# Nanobody recognition of a bacterial acyl carrier protein

Target, bacterial acyl carrier protein: MNRDQIRSKIAELLGDITDNDDLALTDETTADDVDGWDSVNHVKLIVALESALKIRFDSDEITAPDNVGALVDLIAEKLPSA

Starting nanobody, numbered sequentially along the chain: QVQLVESGGGLVQAGGSLRLSCAASGITLGDNAVAWYRQDPGKQRALVARIEKAGILYYDDSVKGRFTISRDNAKNTVHLQMNSLKPEDTAVYYCNAHASIVSPHYWGQGTQVTVSS

The predicted pose of the binder on its target:
Amino acid sequence: MNRDQIRSKIAELLGDITDNDDLALTDETTADDVDGWDSVNHVKLIVALESALKIRFDSDEITAPDNVGALVDLIAEKLPSA
Amino acid sequence: QVQLVESGGGLVQAGGSLRLSCAASGITLGDNAVAWYRQDPGKQRALVARIEKAGILYYDDSVKGRFTISRDNAKNTVHLQMNSLKPEDTAVYYCNAHASIVSPHYWGQGTQVTVSS
């Protein structure tokens, strides 16, 4: 998966969790920009990503990213190379 | 209580330079992503530059090669060196900090930068 595909997967899962269809995320997006994206729903997002992508986040990694772009990069690091 | 205070703004001729500073109290900027935003009259705030906790840098295309963001963790400050200034850079510049993707954002009051032709 490339960075755009990873970001689209985040948007899909986060949209489901926060009841926001058609979320448009950028690398600069944070929870402050998305209605309903709080700490509880962030944990739900992390769990959904682990299941959908077959990856694992360490507890330190859950809040390590500063924005969507950093989360995309963390996921890319955990996925197999294409 | 958290406070961010911007300084270093002012009036400058096109082609000149300014150095903005953001000083923080109540938080450690080294544990935060820190960004500069600017707001033109009648427009929304736009991201200019960001330094992530891990040191990754972002610059808007309009300022690449002209602006440099940097940290001074010993002084708990972040700076924006603005070179080759253009009239289009005229705006109020705001410092922003947040500790993670889900943490609150903190904002300064802003500092005016005016670039005359």

All structures and effects on binding described here were computed, not measured.

1. Predicted engagement of the target by the E52R/H98L/V102I variant waned. In the starting binder, Glu52 of CDR2 hydrogen-bonded to target Asn67 but lay near the like-charged Asp66. In CDR3, His98 touched target Thr30 and bonded to the Asp66 backbone, while Val102 rested against target Ala31, Trp37 and His42. The variant could not be placed reliably, so no mutation could be singled out, and the starting design remained the running best.

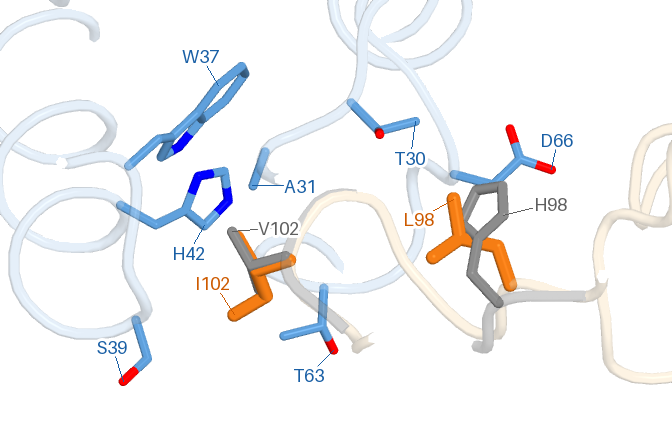
V102I and H98L near target Thr30, Trp37, His42 and Asp66, with old side chains in gray, new ones in orange and target residues in blue. Only one of the repeated predictions is pictured each time, with dashes for its possible hydrogen bonds; the text counts only contacts that most of the models share.

2. Checked in silico, E52W/Y58F/S100L looked like a major downgrade. Besides replacing Glu52 with a bulky ring, it removed the hydroxyl of binder Tyr58, which had leaned on target Glu28, and enlarged binder Ser100 beside target Thr63. No dependable complex emerged. Making three positions greasier may have suited this polar, acidic surface poorly.

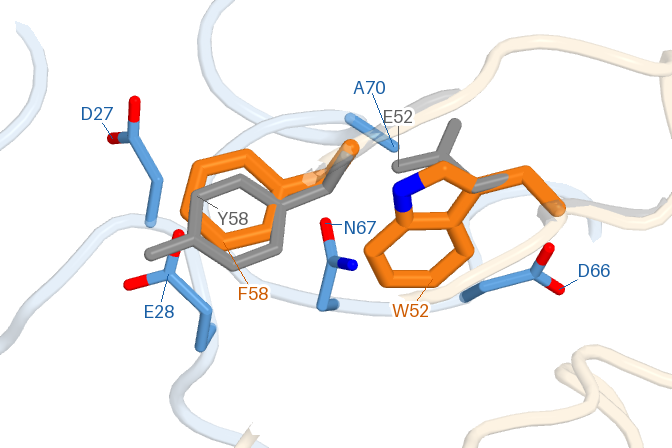
E52W and Y58F, overlaid on the earlier design's pose, near target Glu28, Asp66 and Asn67.

3. With E52R alone swapped in, the nanobody was predicted to bind far more weakly, and its position on the target became uncertain. A positive charge near target Asp66 might have seemed a natural remedy for the like-charge pairing. The binder already carried Arg50 close by, however, and the two arginines may have crowded or repelled each other.

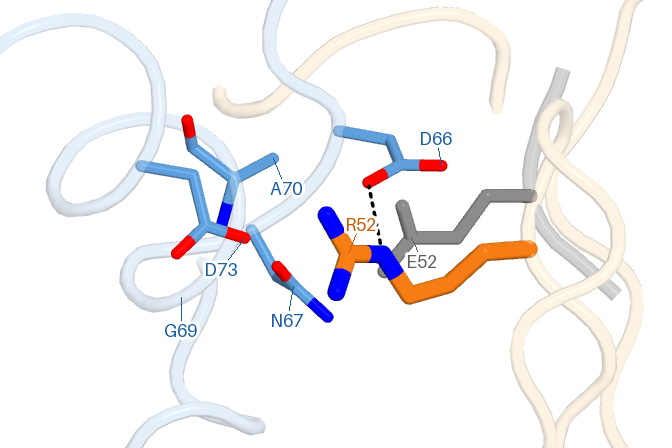
E52R with target Asp66, Asn67, Gly69, Ala70 and Asp73.

4. Modelled engagement by the A33N/R50H/Y58R variant fell steeply. Binder Ala33 of CDR1 had sat against target Asp66, Arg50 had only grazed target Glu28 and Asn67, and Tyr58 had lain along Glu28. An arginine at position 58 could in principle have paired with that glutamate, but there was no trustworthy structure to show it or to assign the loss.

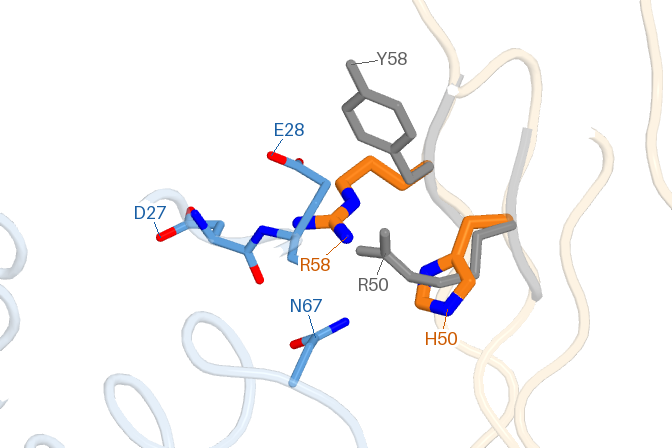
Y58R and R50H, overlaid on the earlier design's pose, near target Asp27, Glu28 and Asn67.

5. In silico, R50S/E52R/V102I looked like an upgrade, and it became the running best. Binder Arg52 now lay across target Asp66 and Ala70 and formed a salt bridge with Asp73, while Ser50 made no lasting contact. Ile102 kept target Ala31 and His42 and exchanged Trp37 for Ser39. Binder Lys53 lost its salt bridge to target Asp66. Since E52R had fared badly in designs 1 and 3, both of which retained Arg50, the small serine plausibly gave the new arginine room or relieved repulsion, although no design tested R50S alone.

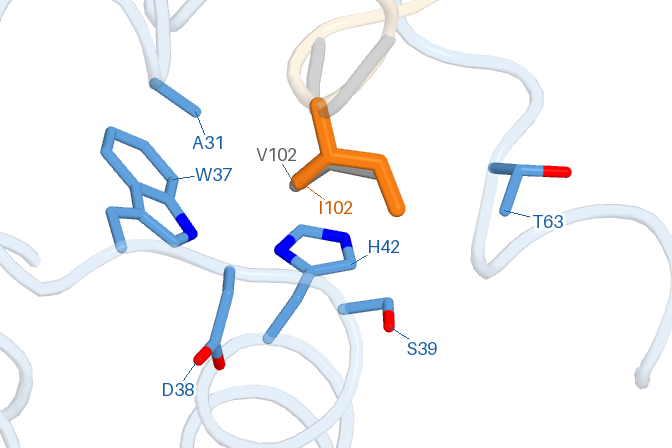
V102I among target Ala31, Trp37, Ser39 and His42.

6. Swapping in R52N/A99L/I102V left a much weaker predicted binder, with no well-defined placement. Asparagine lacked both the reach and the charge that had linked binder Arg52 to target Asp73. Leucine added bulk where binder Ala99 had just brushed target Asp66, and position 102 returned to valine. Loss of the salt bridge was a likely contributor, though not a demonstrated one.

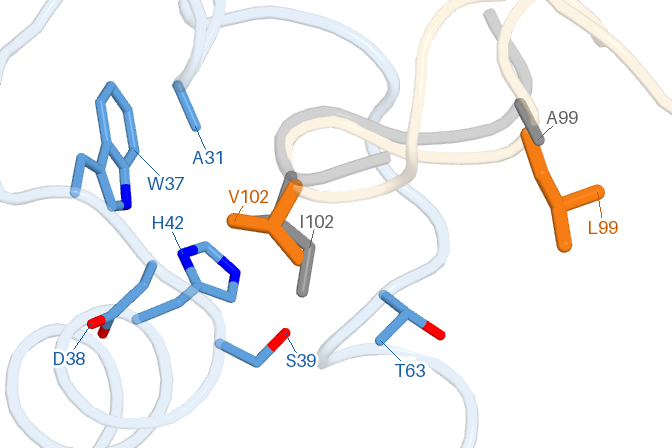
I102V and A99L with target Ala31, Trp37, His42 and Thr63.

7. Computed engagement by the I56V variant intensified, making it the running best. Binder Ile56 of CDR2 had made only glancing contact with target Asp73, and the shorter valine made no persistent contact, so its own interactions did not explain the gain. Removing a methyl group near Asp73 may have helped binder Arg52 settle, for in this design the arginine also touched target Asn67 and hydrogen-bonded to the Gly69 backbone.

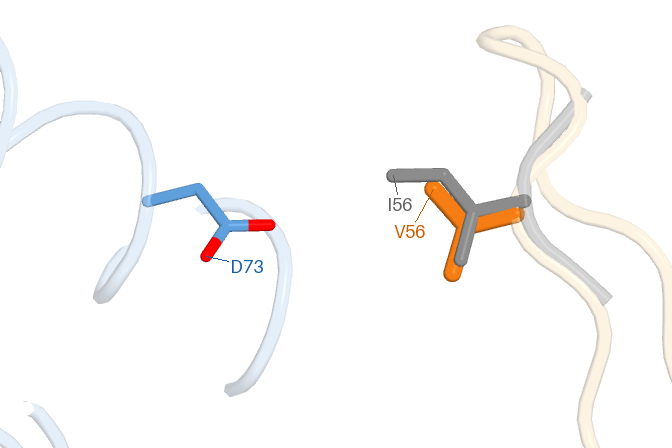
I56V beside target Asp73.

8. Evaluated in silico, H98L looked like a wash and was not carried forward. Leucine kept the contact with target Thr30 but gave up those that binder His98 had made with Asp66, including the hydrogen bond to its backbone. That bond therefore appeared dispensable, or its loss was offset by the nonpolar contact with the threonine.

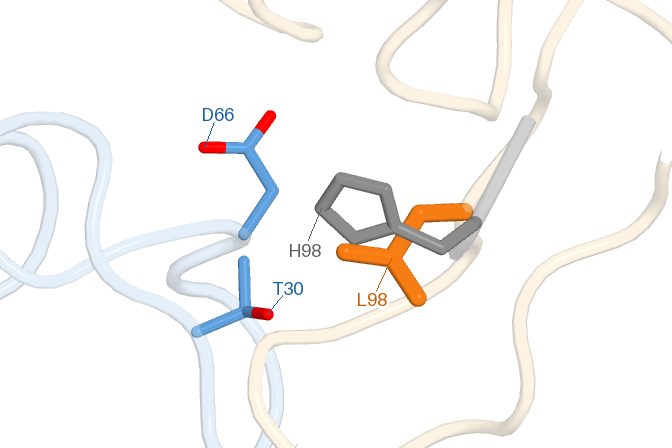
H98L with target Thr30 and Asp66.

9. With A33V introduced, the nanobody ended up a far weaker binder in the prediction. Valine touched target Asp66 as alanine had, but the surrounding contacts shifted. Binder Arg52 gained a salt bridge to Asp66 and lost its bond to the target Gly69 backbone, and binder His98 no longer pressed against Asp66. Binder Ile101 gained a backbone hydrogen bond to Asp66, and Ile102 reached target Thr63. The new contacts did not compensate, which suggested that position 33 had too little room for a branched side chain.

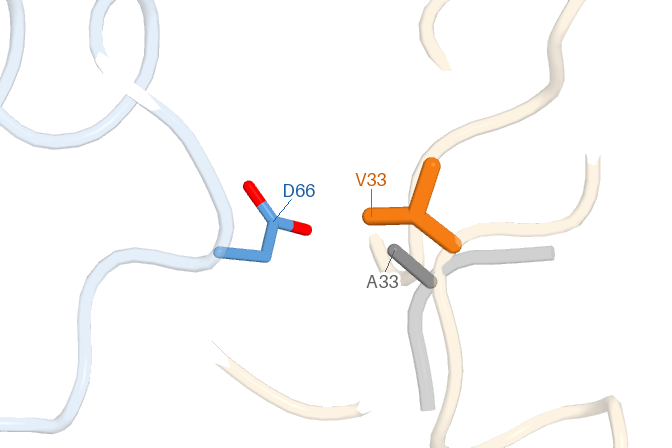
A33V against target Asp66.

10. Predicted engagement by the Y58F/H98Y/I102S variant dropped sharply, and no reliable binding arrangement was found. The mutations removed the binder's hydroxyl near target Glu28, put a larger ring beside target Thr30 and Asp66, and took away the nonpolar bulk that had covered target Ala31, Ser39 and His42. Their separate costs could not be resolved.

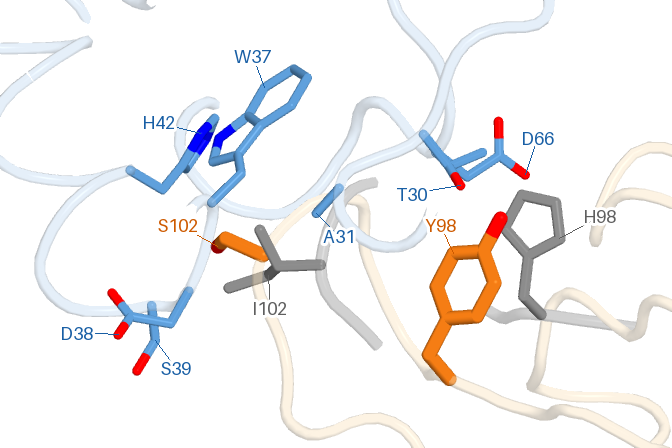
I102S and H98Y near target Thr30, Ala31, His42 and Asp66.

11. Tested in silico, I101L/I102V/H105R looked like a severe downgrade. Binder Ile101 had been deeply engaged, lying among target Trp37, His42, Asp66, Asn67 and Val68 while its backbone bonded to those of Ala31 and Pro65. Leucine preserved the backbone bonds but traded His42, Asp66 and Val68 for Thr30 and Leu71, and Val102 lost target Ser39. Binder Arg105 kept the histidine's contacts with target Thr30 and Asp32 and added a salt bridge to Asp32. A poorer fit at the CDR3 tip may have outweighed that charge pair.

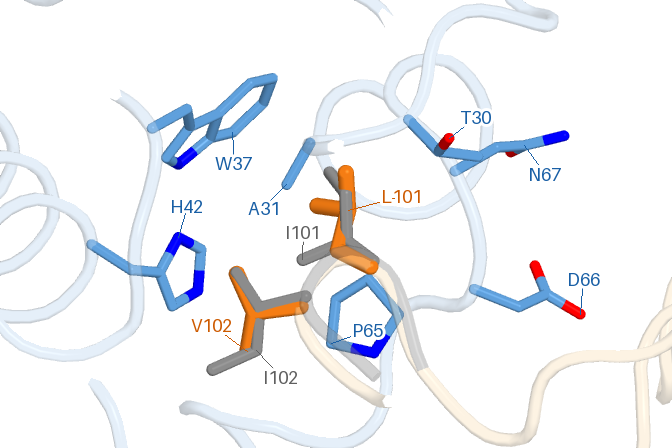
I101L and I102V among target Thr30, Ala31, Trp37, His42 and Pro65.

12. Swapping in G30R/K53R/I102V gave a much weaker modelled binder. Binder position 30 stayed clear of the target as either residue. Arg53 retained the lysine's hydrogen bonds with target Ala64 and Asp66, and added side-on contact with Ala64 and a salt bridge to Asp66. Val102 touched target Asp38 in place of Ser39. These contacts did not account for so large a loss; removing the flexible Gly30 might have strained CDR1.

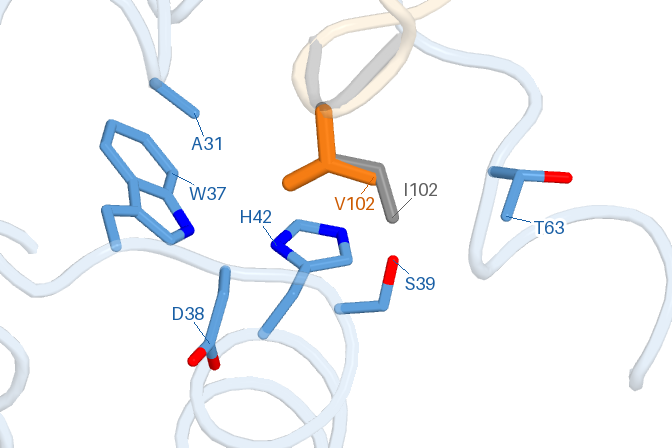
I102V near target Ala31, Asp38, Ser39 and His42.

13. Computed engagement by the R52Y/I101Y/H105A variant declined steeply, leaving the complex ill defined. Tyrosine at binder position 52 could not form the salt bridge to target Asp73, and at position 101 it was probably too large for the space beside target Trp37 and Val68. Alanine also removed the ring with which binder His105 had met target Thr30 and Asp32.

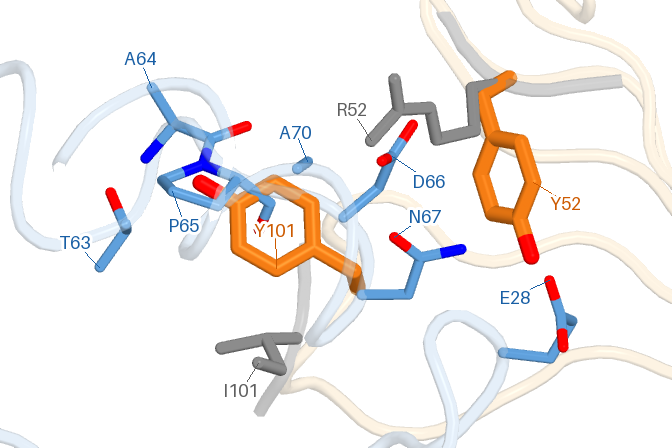
I101Y and R52Y, overlaid on the earlier design's pose, near target Pro65, Asp66, Asn67 and Ala70.

14. In silico, R52Y/H98S/I102L looked like a large downgrade, again without a credible placement. Binder Ile101 was untouched this time, but the charge facing target Asp73 was gone, the side chain against target Thr30 was shortened, and the branching beside target His42 was altered. The result was consistent with a need for Arg52 without proving it.

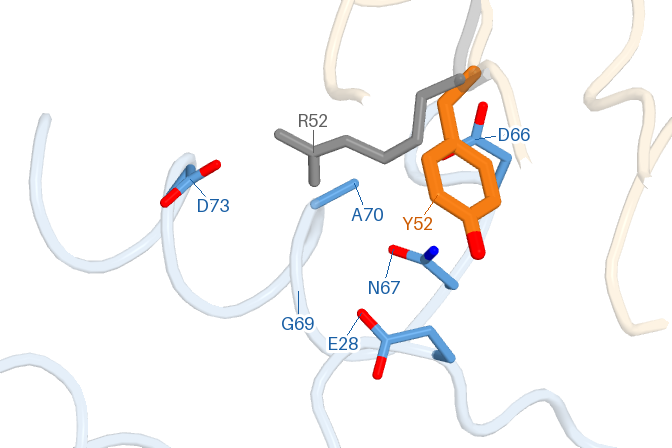
R52Y, overlaid on the earlier design's pose, near target Asp66, Gly69, Ala70 and Asp73.

15. With Y58N/I101H/I102N swapped in, the nanobody was expected to bind far less well, and its orientation was unresolved. Both isoleucines at the CDR3 tip became polar, and the binder's ring against target Glu28 was lost. Polar groups are costly to bury without partners, and the patch around target Ala31, Trp37 and Val68 probably offered few.

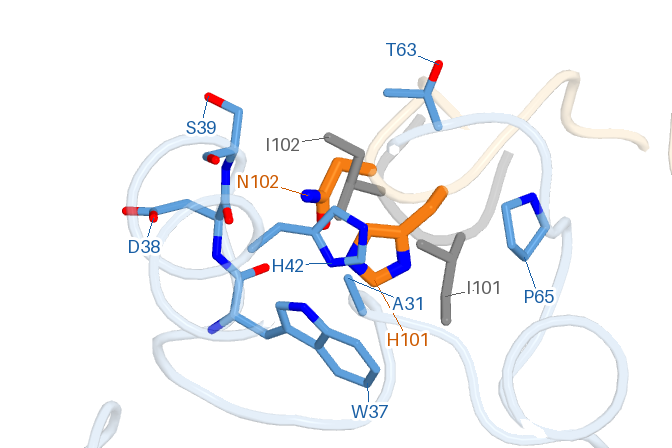
I101H and I102N, overlaid on the earlier design's pose, near target Ala31, Trp37, His42 and Pro65.

16. Predicted engagement by the R52T/S100Y/I102S variant weakened greatly. Threonine was too short and uncharged to replace binder Arg52 at target Asp73, tyrosine brought a large ring to where binder Ser100 had met target Thr63, and serine offered little cover for target Ala31 and His42. With no secure model of the complex, any of the three could have been responsible.

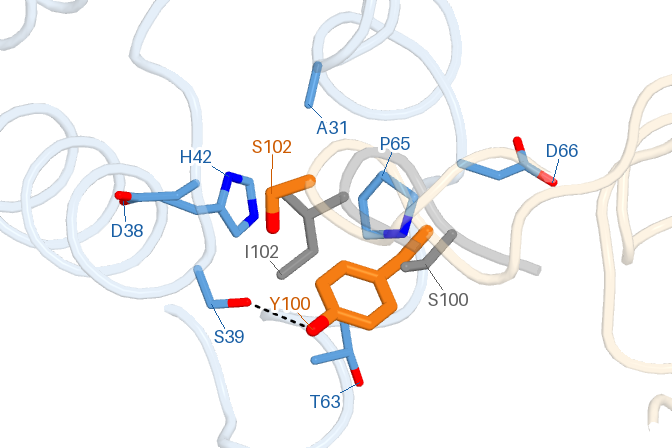
I102S and S100Y near target Ala31, His42, Thr63 and Asp66.

17. Checked in silico, Y58F/S100G/I102R looked like a substantial downgrade, although the binder still found a definite position. Phe58 maintained the contact with target Glu28. Gly100 left target Thr63 and only skimmed Pro65 and Asp66, while binder Ile101 gained a backbone bond to Asp66. Arg102 kept the isoleucine's neighbours and reached target Asp38 without forming a salt bridge. An unpaired charge and a looser loop were both plausible causes.

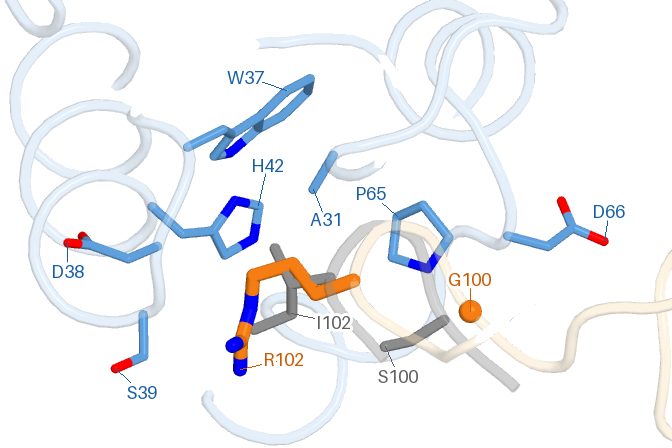
I102R and S100G near target Asp38, Ser39, His42 and Pro65.

18. Swapping in V34L/H98L/S103G produced a stronger predicted binder, which became the running best. Binder positions 34 and 103 made no sustained target contact before or after, and Leu98 again touched only target Thr30. Binder Ser100 gained a hydrogen bond to the target Thr63 backbone, while binder His105 lost Thr30 but stayed against Asp32. Because H98L alone had been neutral, the gain presumably involved V34L, S103G or the combination, perhaps through a change in how the loops were held.

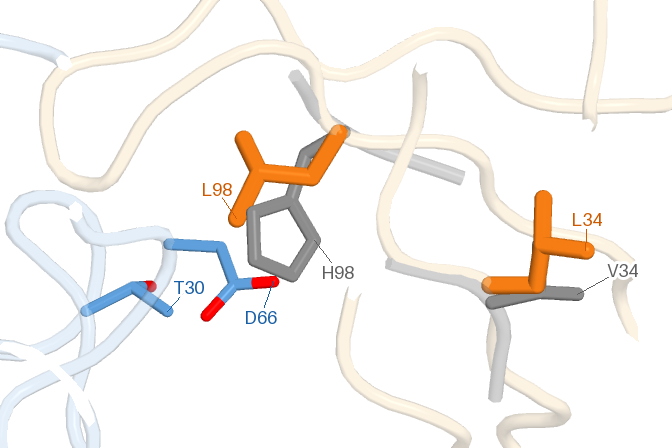
H98L and V34L with target Thr30 and Asp66.

Design 18 was the best overall. It carried V34L/R50S/E52R/I56V/H98L/V102I/S103G, had a confidently modelled interface, and was predicted to bind far better than the starting nanobody.

Final sequence: QVQLVESGGGLVQAGGSLRLSCAASGITLGDNALAWYRQDPGKQRALVASIRKAGVLYYDDSVKGRFTISRDNAKNTVHLQMNSLKPEDTAVYYCNALASIIGPHYWGQGTQVTVSS

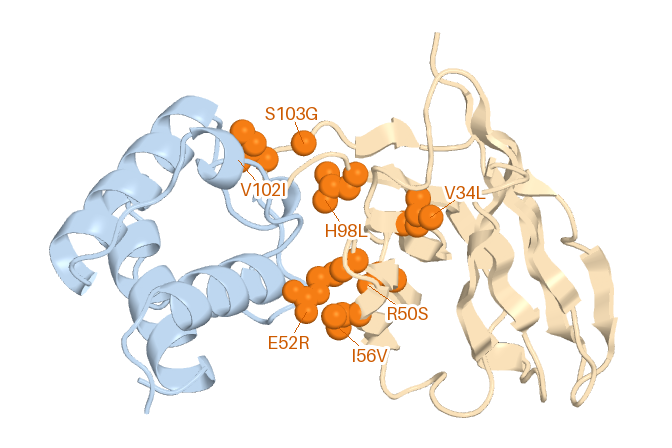
The final complex, with the target in pale blue, the binder in pale orange and side chains that differ from the start as orange spheres.

The predictions favored a binder with a compact, nonpolar CDR3 tip. Ile101 lay against target Trp37, Asp66, Asn67 and Val68, held by backbone bonds to Ala31 and Pro65, and Ile102 covered target Ala31, Ser39 and His42. Every design that replaced either isoleucine lost ground, though always in the company of other mutations. Flanking the tip, the favored residues were a small Ser100 at target Thr63, leucine or histidine at position 98 against target Thr30, and His105 at target Asp32.

On the CDR2 side, the predictions favored a long, positive Arg52 reaching target Asp73, accompanied by a small Ser50 and by valine at position 56. Binder Lys53 bonded to target Ala64 and Asp66, while Tyr58 and framework Leu47 rested against target Glu28. Away from the target, Leu34 and Gly103 were favored as part of a combination. The changes to avoid were branching at binder Ala33, Arg52 alongside Arg50 and, less certainly, aromatic, polar or charged replacements at the CDR3 tip. Although the target was acidic, an extra salt bridge did not ensure better predicted binding, and close fit appeared to matter more.